# Designing a minibinder for a PepSY domain-containing protein

A tryptophan stands out on this PepSY domain-containing protein, offering a broad aromatic face on a site made mostly of strands. Around it lie arginines, a phenylalanine and smaller hydrophobic side chains. All structures and binding outcomes here come from computation, and none has been measured.

The target sequence: MSAPDLTPDARRPTKPNTPPSTPAEDLGTVTQGRLQDLIRKQVVRSLGSPADLLAIHVRPLWDDRYRVNVVVGKEYTSSKIIQSYFLAADSDGNIIRSSPEVTRLY

The starting binder, a helical protein of 72 residues: SMRREHLEEAIKYLAEESPEDNEFIRELLKKIKSMTPKQLLKEAKKIRKKSKNNPVIISLVAAIETYVKEEE

Predicted starting complex, target first:
Amino acid sequence: MSAPDLTPDARRPTKPNTPPSTPAEDLGTVTQGRLQDLIRKQVVRSLGSPADLLAIHVRPLWDDRYRVNVVVGKEYTSSKIIQSYFLAADSDGNIIRSSPEVTRLY
Amino acid sequence: SMRREHLEEAIKYLAEESPEDNEFIRELLKKIKSMTPKQLLKEAKKIRKKSKNNPVIISLVAAIETYVKEEE
């Protein structure tokens, strides 16, 4: 006699967290990486550099919208997000709008 | 829609990036899957009031509010 098995999570969405490189051509990935690098630099220029800055992660969302997380800490295993922005940027990486506003804190 | 899927994916990644907020954000993600834009806006405003000093939540709310505004 077998008991009914009620495991509802047989399927899991497999959408990638961040599309790394897409197949066809690497030019799209390189161009996006450059834009993300420009955005990161503009955030640091506006915000300053925290003493324990570990990383600034730029994640594309949709259209010209990005999430930018400012991560501090001595090591990645003990890091913390101290600032997080939802922002719009143009194709040169200039910040058009940000919420919260990127202001100099460091 | 495509933008809705992008918003939900961004919220999922944010949960993974913020261990302190992981459970809250994951529960929010479950709730918003069935919300209309009007309901999303109402929820975002409620969350903003409760989480004024959390930068992760503030930027999350801003993204939801902007998504709703752009669907108009």
């Amino acid at each position: 006699m077998s008991a009914p098995d009620l495991t509802p999570d047989a399927r899991r969405p497999t959408k990638p967290n961040t599309p790394p490189s897409t197949p066809a051509e690497d030019l799209g990935t390189v161009t996006q990486g450059r834009l993300q690098d420009l955005i990161r630099k503009q955030v640091v220029r506006s915000l300053g550099s925290p003493a324990d800055l570990l990383a600034i992660h730029v994640r594309p969302l949709w259209d010209d919208r990005y999430r930018v997380n400012v991560v501090v800490g001595k090591e990645y295993t003990s890091s913390k997000i101290i600032q997080s922005y939802f922002l719009a940027a143009d194709s040169d990486g200039n910040i058009i709008r940000s919420s919260p506003e990127v202001t100099r804190l460091y | 829609s495509m933008r809705r899927e992008h918003l939900e994916e961004a919220i999922k990644y944010l949960a993974e990036e913020s261990p302190e907020d992981n459970e809250f954000i994951r529960e929010l993600l479950k709730k918003i899957k069935s919300m209309t834009p009007k309901q999303l806006l109402k929820e975002a405003k409620k969350i903003r009031k409760k989480s004024k000093n959390n930068p992760v939540i503030i930027s999350l709310v801003a993204a939801i509010e902007t998504y709703v505004k752009e669907e108009e």

Binder helix 1 lies along target R59, L61 and W62. Helix 4 runs from target I81 past F86 to W62 and R65. Every mutation is in the binder, and each variant is built on and compared with the running best, initially the starting design.

## L7G and L60I

Does the variant with L7G and L60I hold on to the target more tightly? Seemingly not; its predicted grip loosens greatly.

Binder L7, in helix 1, rests against target W62, while L60, in helix 4, only grazes target R67. The variant cannot be placed reliably on the target. Glycine removes a hydrophobic side chain, and both new residues suit helices less well than leucine, so either could be responsible.

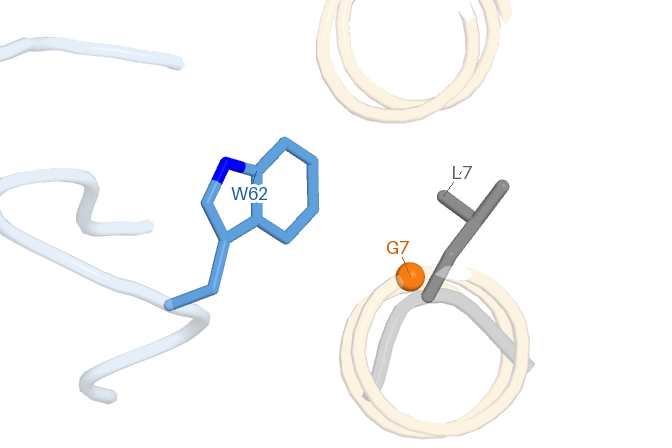
L7G beside target W62, with the variant laid onto the earlier pose and the old side chain in gray, the new in orange and the target in blue. Each close-up shows one of several predicted models, with close polar atoms joined by dashes; only those that persist from model to model count as bonds in the text.

## S51A

Where does the S51A variant stand relative to the running best? Ahead of it in predicted binding, so S51A is carried forward.

Position 51, in helix 3, makes no lasting contact with the target as either residue, so the contacts do not explain the gain. Alanine favors helices and may steady the binder's fold.

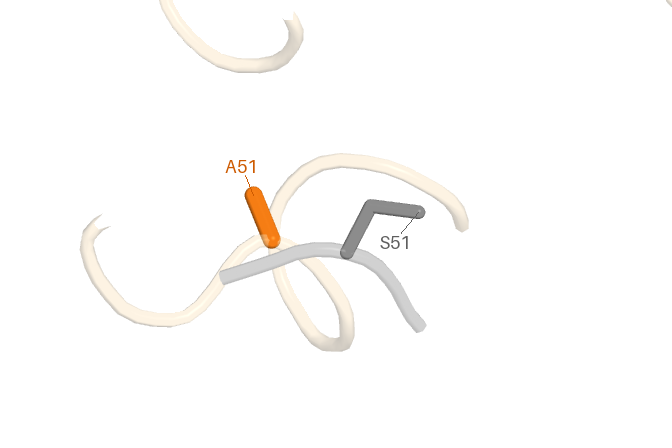
S51A, with no target residue close enough to be drawn.

## E9L and S59N

Does the variant with E9L and S59N lose or gain affinity? It is predicted to lose a great deal.

Position 9, in helix 1, stays clear of the target. In helix 4, binder S59 hydrogen-bonds to target S84. Asparagine keeps that bond, reaches target R67 and adds bonds to the backbone of target S84 and Y85. Meanwhile, binder H6 loses its bond to the target L61 backbone, and binder A62 leaves target F86. These losses may outweigh the new bonds.

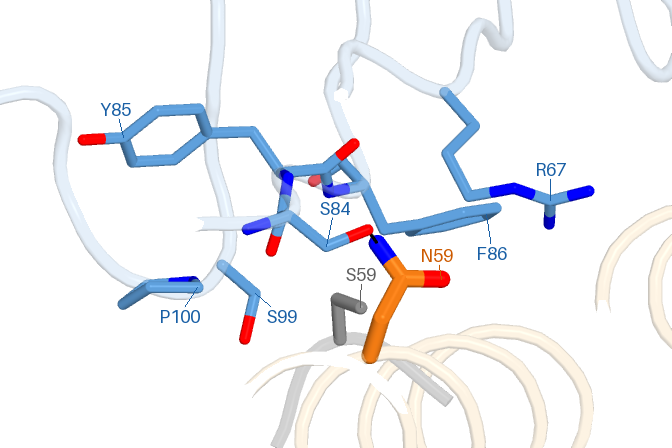
S59N among target R67, S84, Y85, F86, S99 and P100.

## N54D and A62Q

What do N54D and A62Q do to affinity? They reduce it sharply in the prediction.

Loop position 54 has no regular partner before or after. Binder A62, in helix 4, sits against target F86, whereas glutamine meets target P100 instead. The binder shifts, and its R3 loses a salt bridge to target D63. A long polar side chain may fit poorly here, though N54D could also contribute.

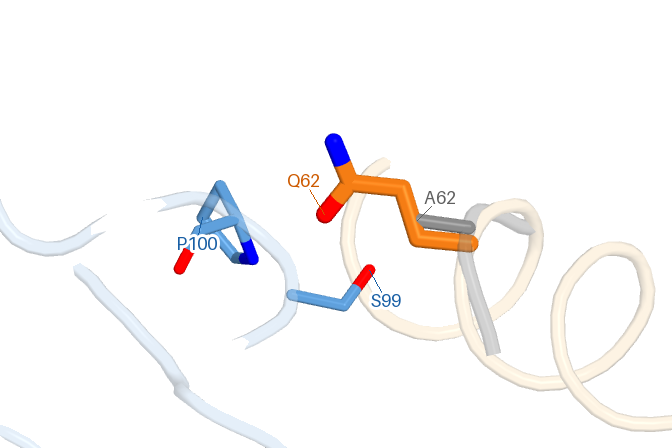
A62Q near target S99 and P100, with the old binder laid onto the new pose.

## H6Q and S59N

Does the variant with H6Q and S59N hold on more tightly? Seemingly not; its modelled grip loosens.

In helix 1, binder H6 hydrogen-bonds to the backbone of target L61, and glutamine trades this for contact with target W62. Binder N59 again reaches target R67 and bonds to target S84 and the Y85 backbone, while binder I58 leaves target P100. In this setting, the new contacts apparently fail to repay the old.

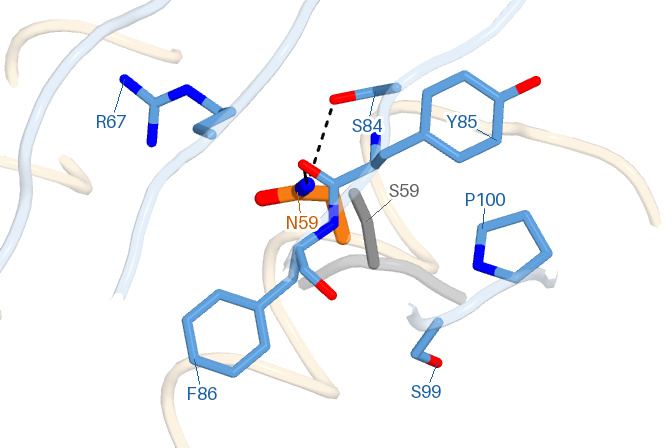
S59N with target R67, S84, Y85, F86, S99 and P100 around it.

## E9L, A10P and I58L

Where does the variant with E9L, A10P and I58L stand? Ahead of the running best in computed binding, and all three mutations are kept.

Leucine at position 9 now meets target L61, a natural hydrophobic partner. Proline at 10 keeps alanine's contact with that residue, and its backbone bonds to target R67. In helix 4, L58 gives up isoleucine's contact with target P100.

Further along helix 1, binder Y13 gains target L61 and a bond to the P60 backbone, and binder E16 pairs with target R59, although the R3 and H6 polar contacts go. Proline may reseat the helix, but no single mutation can be credited.

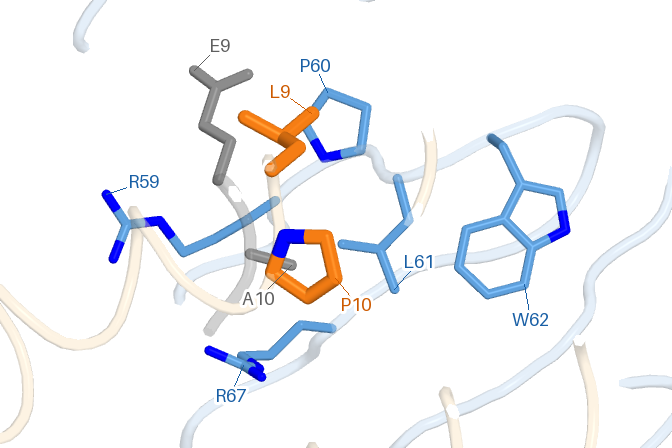
A10P and E9L beside target R59, P60, L61, W62 and R67.

## E16R and S59T

Does the variant with E16R and S59T lose or gain affinity? It loses heavily in the prediction, and no dependable complex emerges.

E16R replaces a salt bridge to target R59 with a likely repulsion between positive charges. S59T keeps a hydroxyl but adds a branch where serine fits against target S84. The charge reversal is the more obvious suspect, though it is not tested alone.

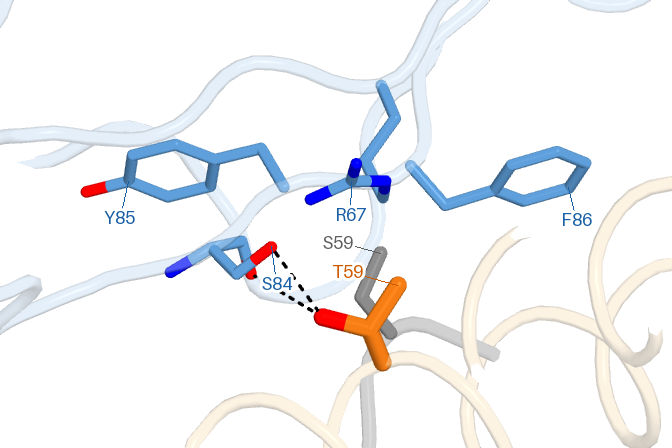
S59T near target R67, S84, Y85 and F86.

## P55Q and A62L

What do P55Q and A62L do to affinity? They greatly reduce the predicted affinity, leaving the binder's position uncertain.

Both sit in helix 4. Binder P55 nestles against target I81, I82 and Q83, a fit that flexible, polar glutamine may not reproduce. Leucine is hydrophobic enough for target F86 but may be too large for the space that binder A62 fills.

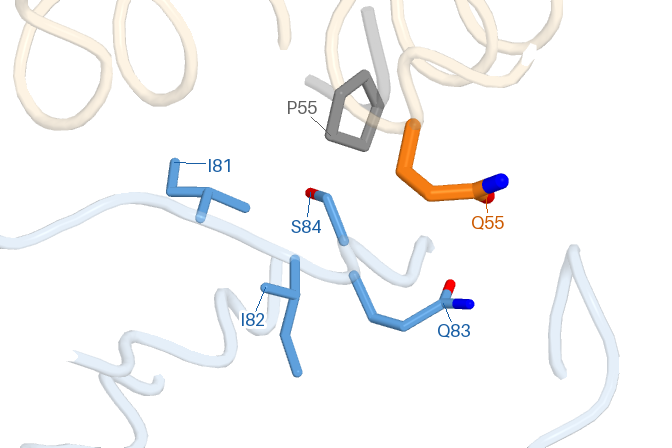
P55Q beside target I81, I82, Q83 and S84.

## L7V

Does the L7V variant hold on more tightly? Seemingly not; its predicted grip stays similar, and leucine remains.

The shorter valine no longer reaches target W62, and the backbone bond to target R67 passes from binder P10 to V56. The leucine's contact thus looks dispensable here, which suggests that the earlier L7G and L60I result involves more than losing it.

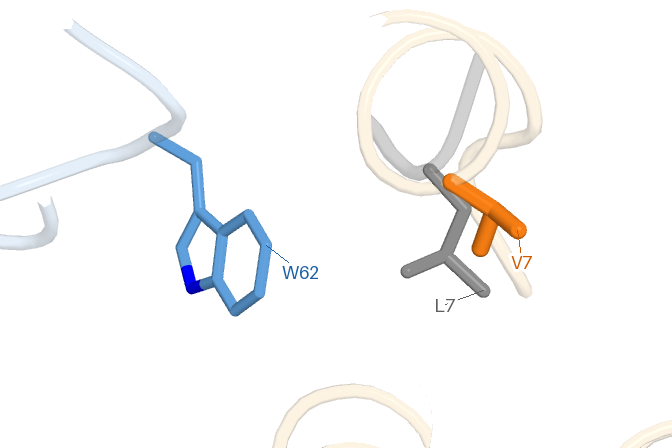
L7V next to target W62.

## E70R

Where does the E70R variant stand relative to the running best? Far behind in predicted binding, with no trustworthy placement on the target.

Binder E70, late in helix 4, forms a salt bridge with target R65. Arginine removes that attraction and presumably brings like charges together. Acidic target D63 is nearby but apparently cannot compensate. This lone mutation makes a strong case for keeping the glutamate.

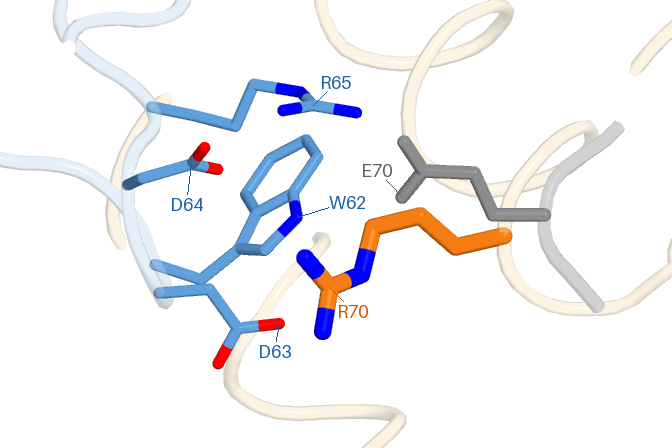
E70R near target W62, D63, D64 and R65, with the variant laid onto the earlier pose.

## H6Q and S59N with L9, P10 and L58 in place

Does the variant with H6Q and S59N lose or gain affinity on this background? It is predicted to gain, and both mutations are carried forward.

Binder H6 now simply leans on target W62, so glutamine keeps that contact with no backbone bond to forfeit. Binder N59 retains serine's bond to target S84, adds one to the Y85 backbone and touches target R67 and F86. Its amide suits the polar groups along a strand.

The same pair lost ground earlier. The likely lesson is that its value depends on how the neighboring residues seat the helices.

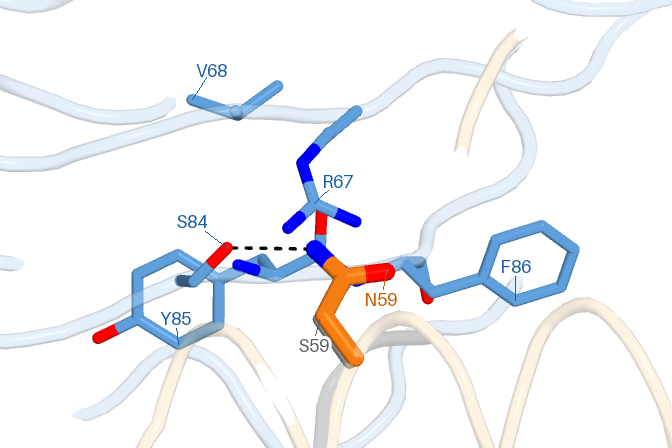
S59N among target R67, V68, S84, Y85 and F86.

## P10V, L14M and A62Q

What do P10V, L14M and A62Q do to affinity? They reduce it, according to the prediction.

In helix 1, valine keeps proline's contacts with target L61 and W62, and methionine lies against target R67, which leucine only skims. Binder Q62 again abandons target F86 for P100. Binder L9 also leaves target L61, and Y13 loses its bond to the target P60 backbone, so the cost may be spread over both helices.

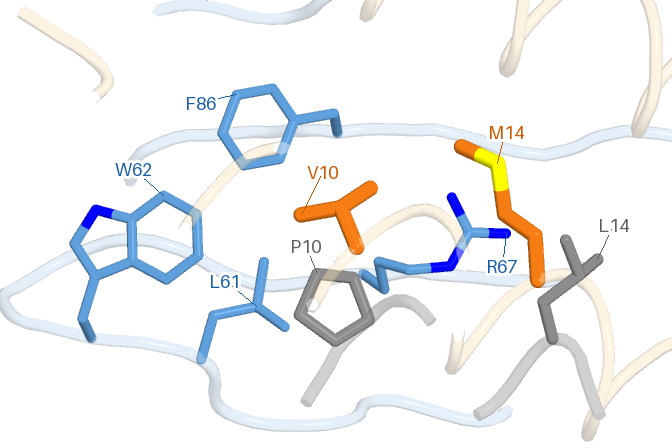
P10V and L14M beside target L61, W62, R67 and F86.

## Y13V, N53D and P55A

Does the variant with Y13V, N53D and P55A hold on more tightly? Seemingly not; its predicted grip is far looser, and its placement is unreliable.

Binder Y13 spreads across target R59, L61 and R67 and bonds to the P60 backbone. Valine has neither its reach nor its hydroxyl. P55A trims the contact surface facing target I82 and Q83, while loop residue N53 has no regular target partner. Losing tyrosine is a plausible cause, but the effects cannot be separated.

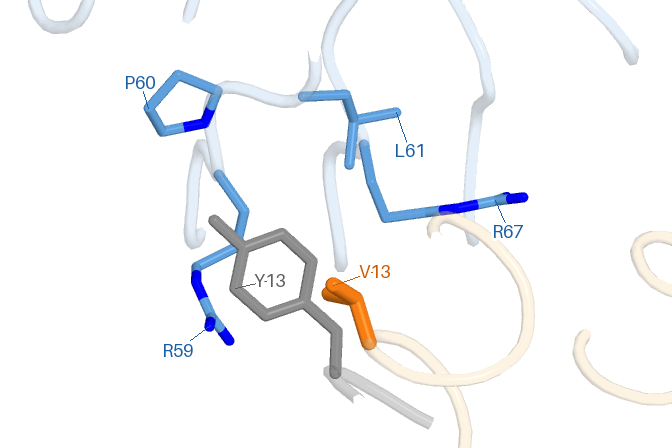
Y13V near target R59, P60, L61 and R67.

## L14M and A62Q

Where does the variant with L14M and A62Q stand? Far behind the running best in computed binding, without a credible bound arrangement.

The mutations lengthen the side chains facing target R67 and F86, and crowding at F86 would fit every replacement of binder A62. The same pair costs less when P10V accompanies it, so valine seems to soften the damage, for reasons the contacts do not reveal.

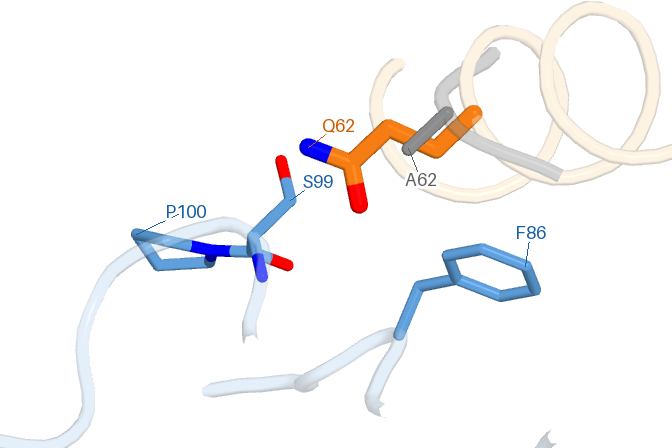
A62Q near target F86, S99 and P100, with the variant laid onto the earlier pose.

## A63V

Does the A63V variant lose or gain affinity? It is predicted to lose substantially.

Binder A63, in helix 4, touches target F86, and valine touches both F86 and W62. Yet binder L7 leaves target W62, L9 leaves target L61, and Y13 loses its bond to the target backbone. The extra bulk appears to dislodge helix 1, so a local gain in contact comes at a wider cost.

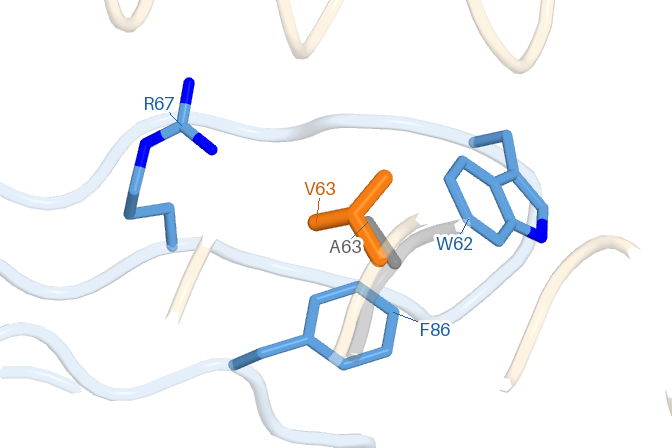
A63V among target W62, R67 and F86.

## L14M, S18D and P55A

What do L14M, S18D and P55A do to affinity? They lower the modelled affinity steeply.

Binder M14 meets target R67, and loop position 18 stays away from the target. Alanine at 55 keeps target Q83 but loses I82, while distant binder E70 loses its hydrogen bond to target W62. Proline may help seat the whole of helix 4, although the other mutations could share the blame.

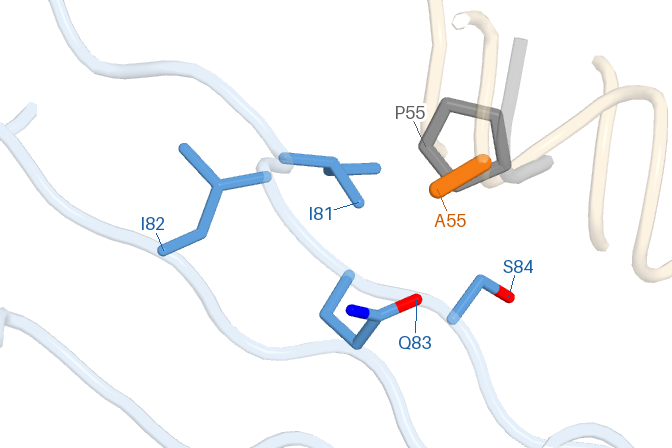
P55A beside target I81, I82, Q83 and S84.

## V56I, N59K and T66S

Does the variant with V56I, N59K and T66S hold on more tightly? Seemingly not; its computed grip is much weaker.

These helix 4 mutations give a different binding arrangement. Position 56 loses target I81 and R67. Lysine at 59 leaves the target S84 region for W62 and a salt bridge with D63, and serine at 66 swaps target F86 for a bond to R67. Lysine may be unwelcome beside positive target R67, which could help drive the move.

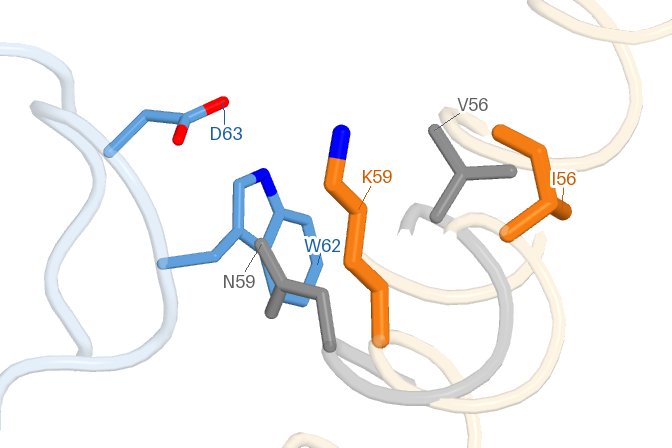
N59K and V56I with target W62 and D63, the old binder laid onto the new pose.

## T66I

Where does the T66I variant stand relative to the running best? Level with it in predicted binding, so threonine stays.

Both side chains rest against target F86 from helix 4. They share a branched shape, which may matter more here than threonine's hydroxyl.

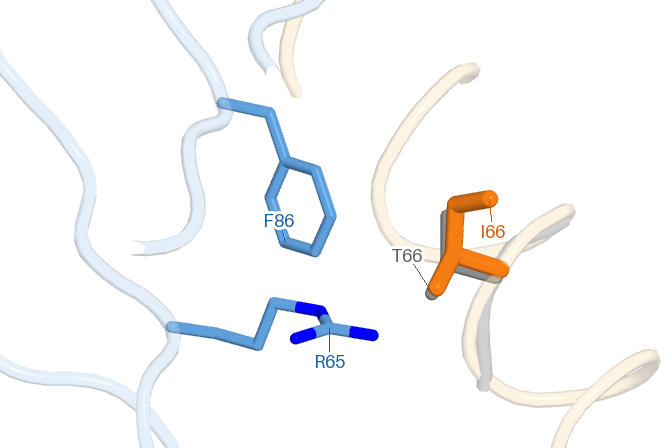
T66I next to target R65 and F86.

## The resulting design

The overall best carries H6Q, E9L, A10P, S51A, I58L and S59N. It is predicted to bind far better than the start, with a confidently modelled interface.

Its sequence: SMRREQLELPIKYLAEESPEDNEFIRELLKKIKSMTPKQLLKEAKKIRKKAKNNPVILNLVAAIETYVKEEE

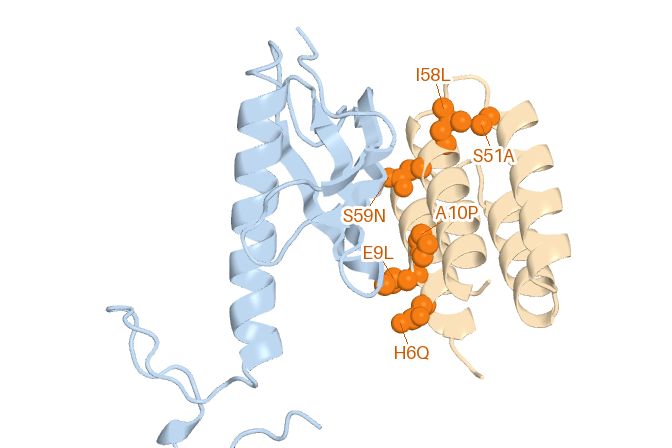
The final complex, with the target in pale blue, the binder in pale orange and the side chains that differ from the start as orange spheres.

## What this target wants

Along helix 1, the predictions favor hydrophobic cover for target L61 and W62, supplied by binder L9 and P10, with Y13 spanning target R59, L61 and R67. They favor acids opposite the target's arginines: binder E16 and E17 at R59, E17 also at R67, and E70 at R65.

Along helix 4, they favor compact P55 and V56 against target I81 to Q83, and small A62 and A63 against target F86. A neutral hydrogen-bonding residue suits position 59, with asparagine favored alongside Q6 once L9, P10 and L58 are present. Position 7 tolerates valine, and 66 tolerates isoleucine.

The predictions argue against positive charges facing the arginines, extra bulk at 62 or 63, and replacing Y13 or P55. Of these warnings, only E70R and A63V rest on single mutations; the others are inferred from combinations.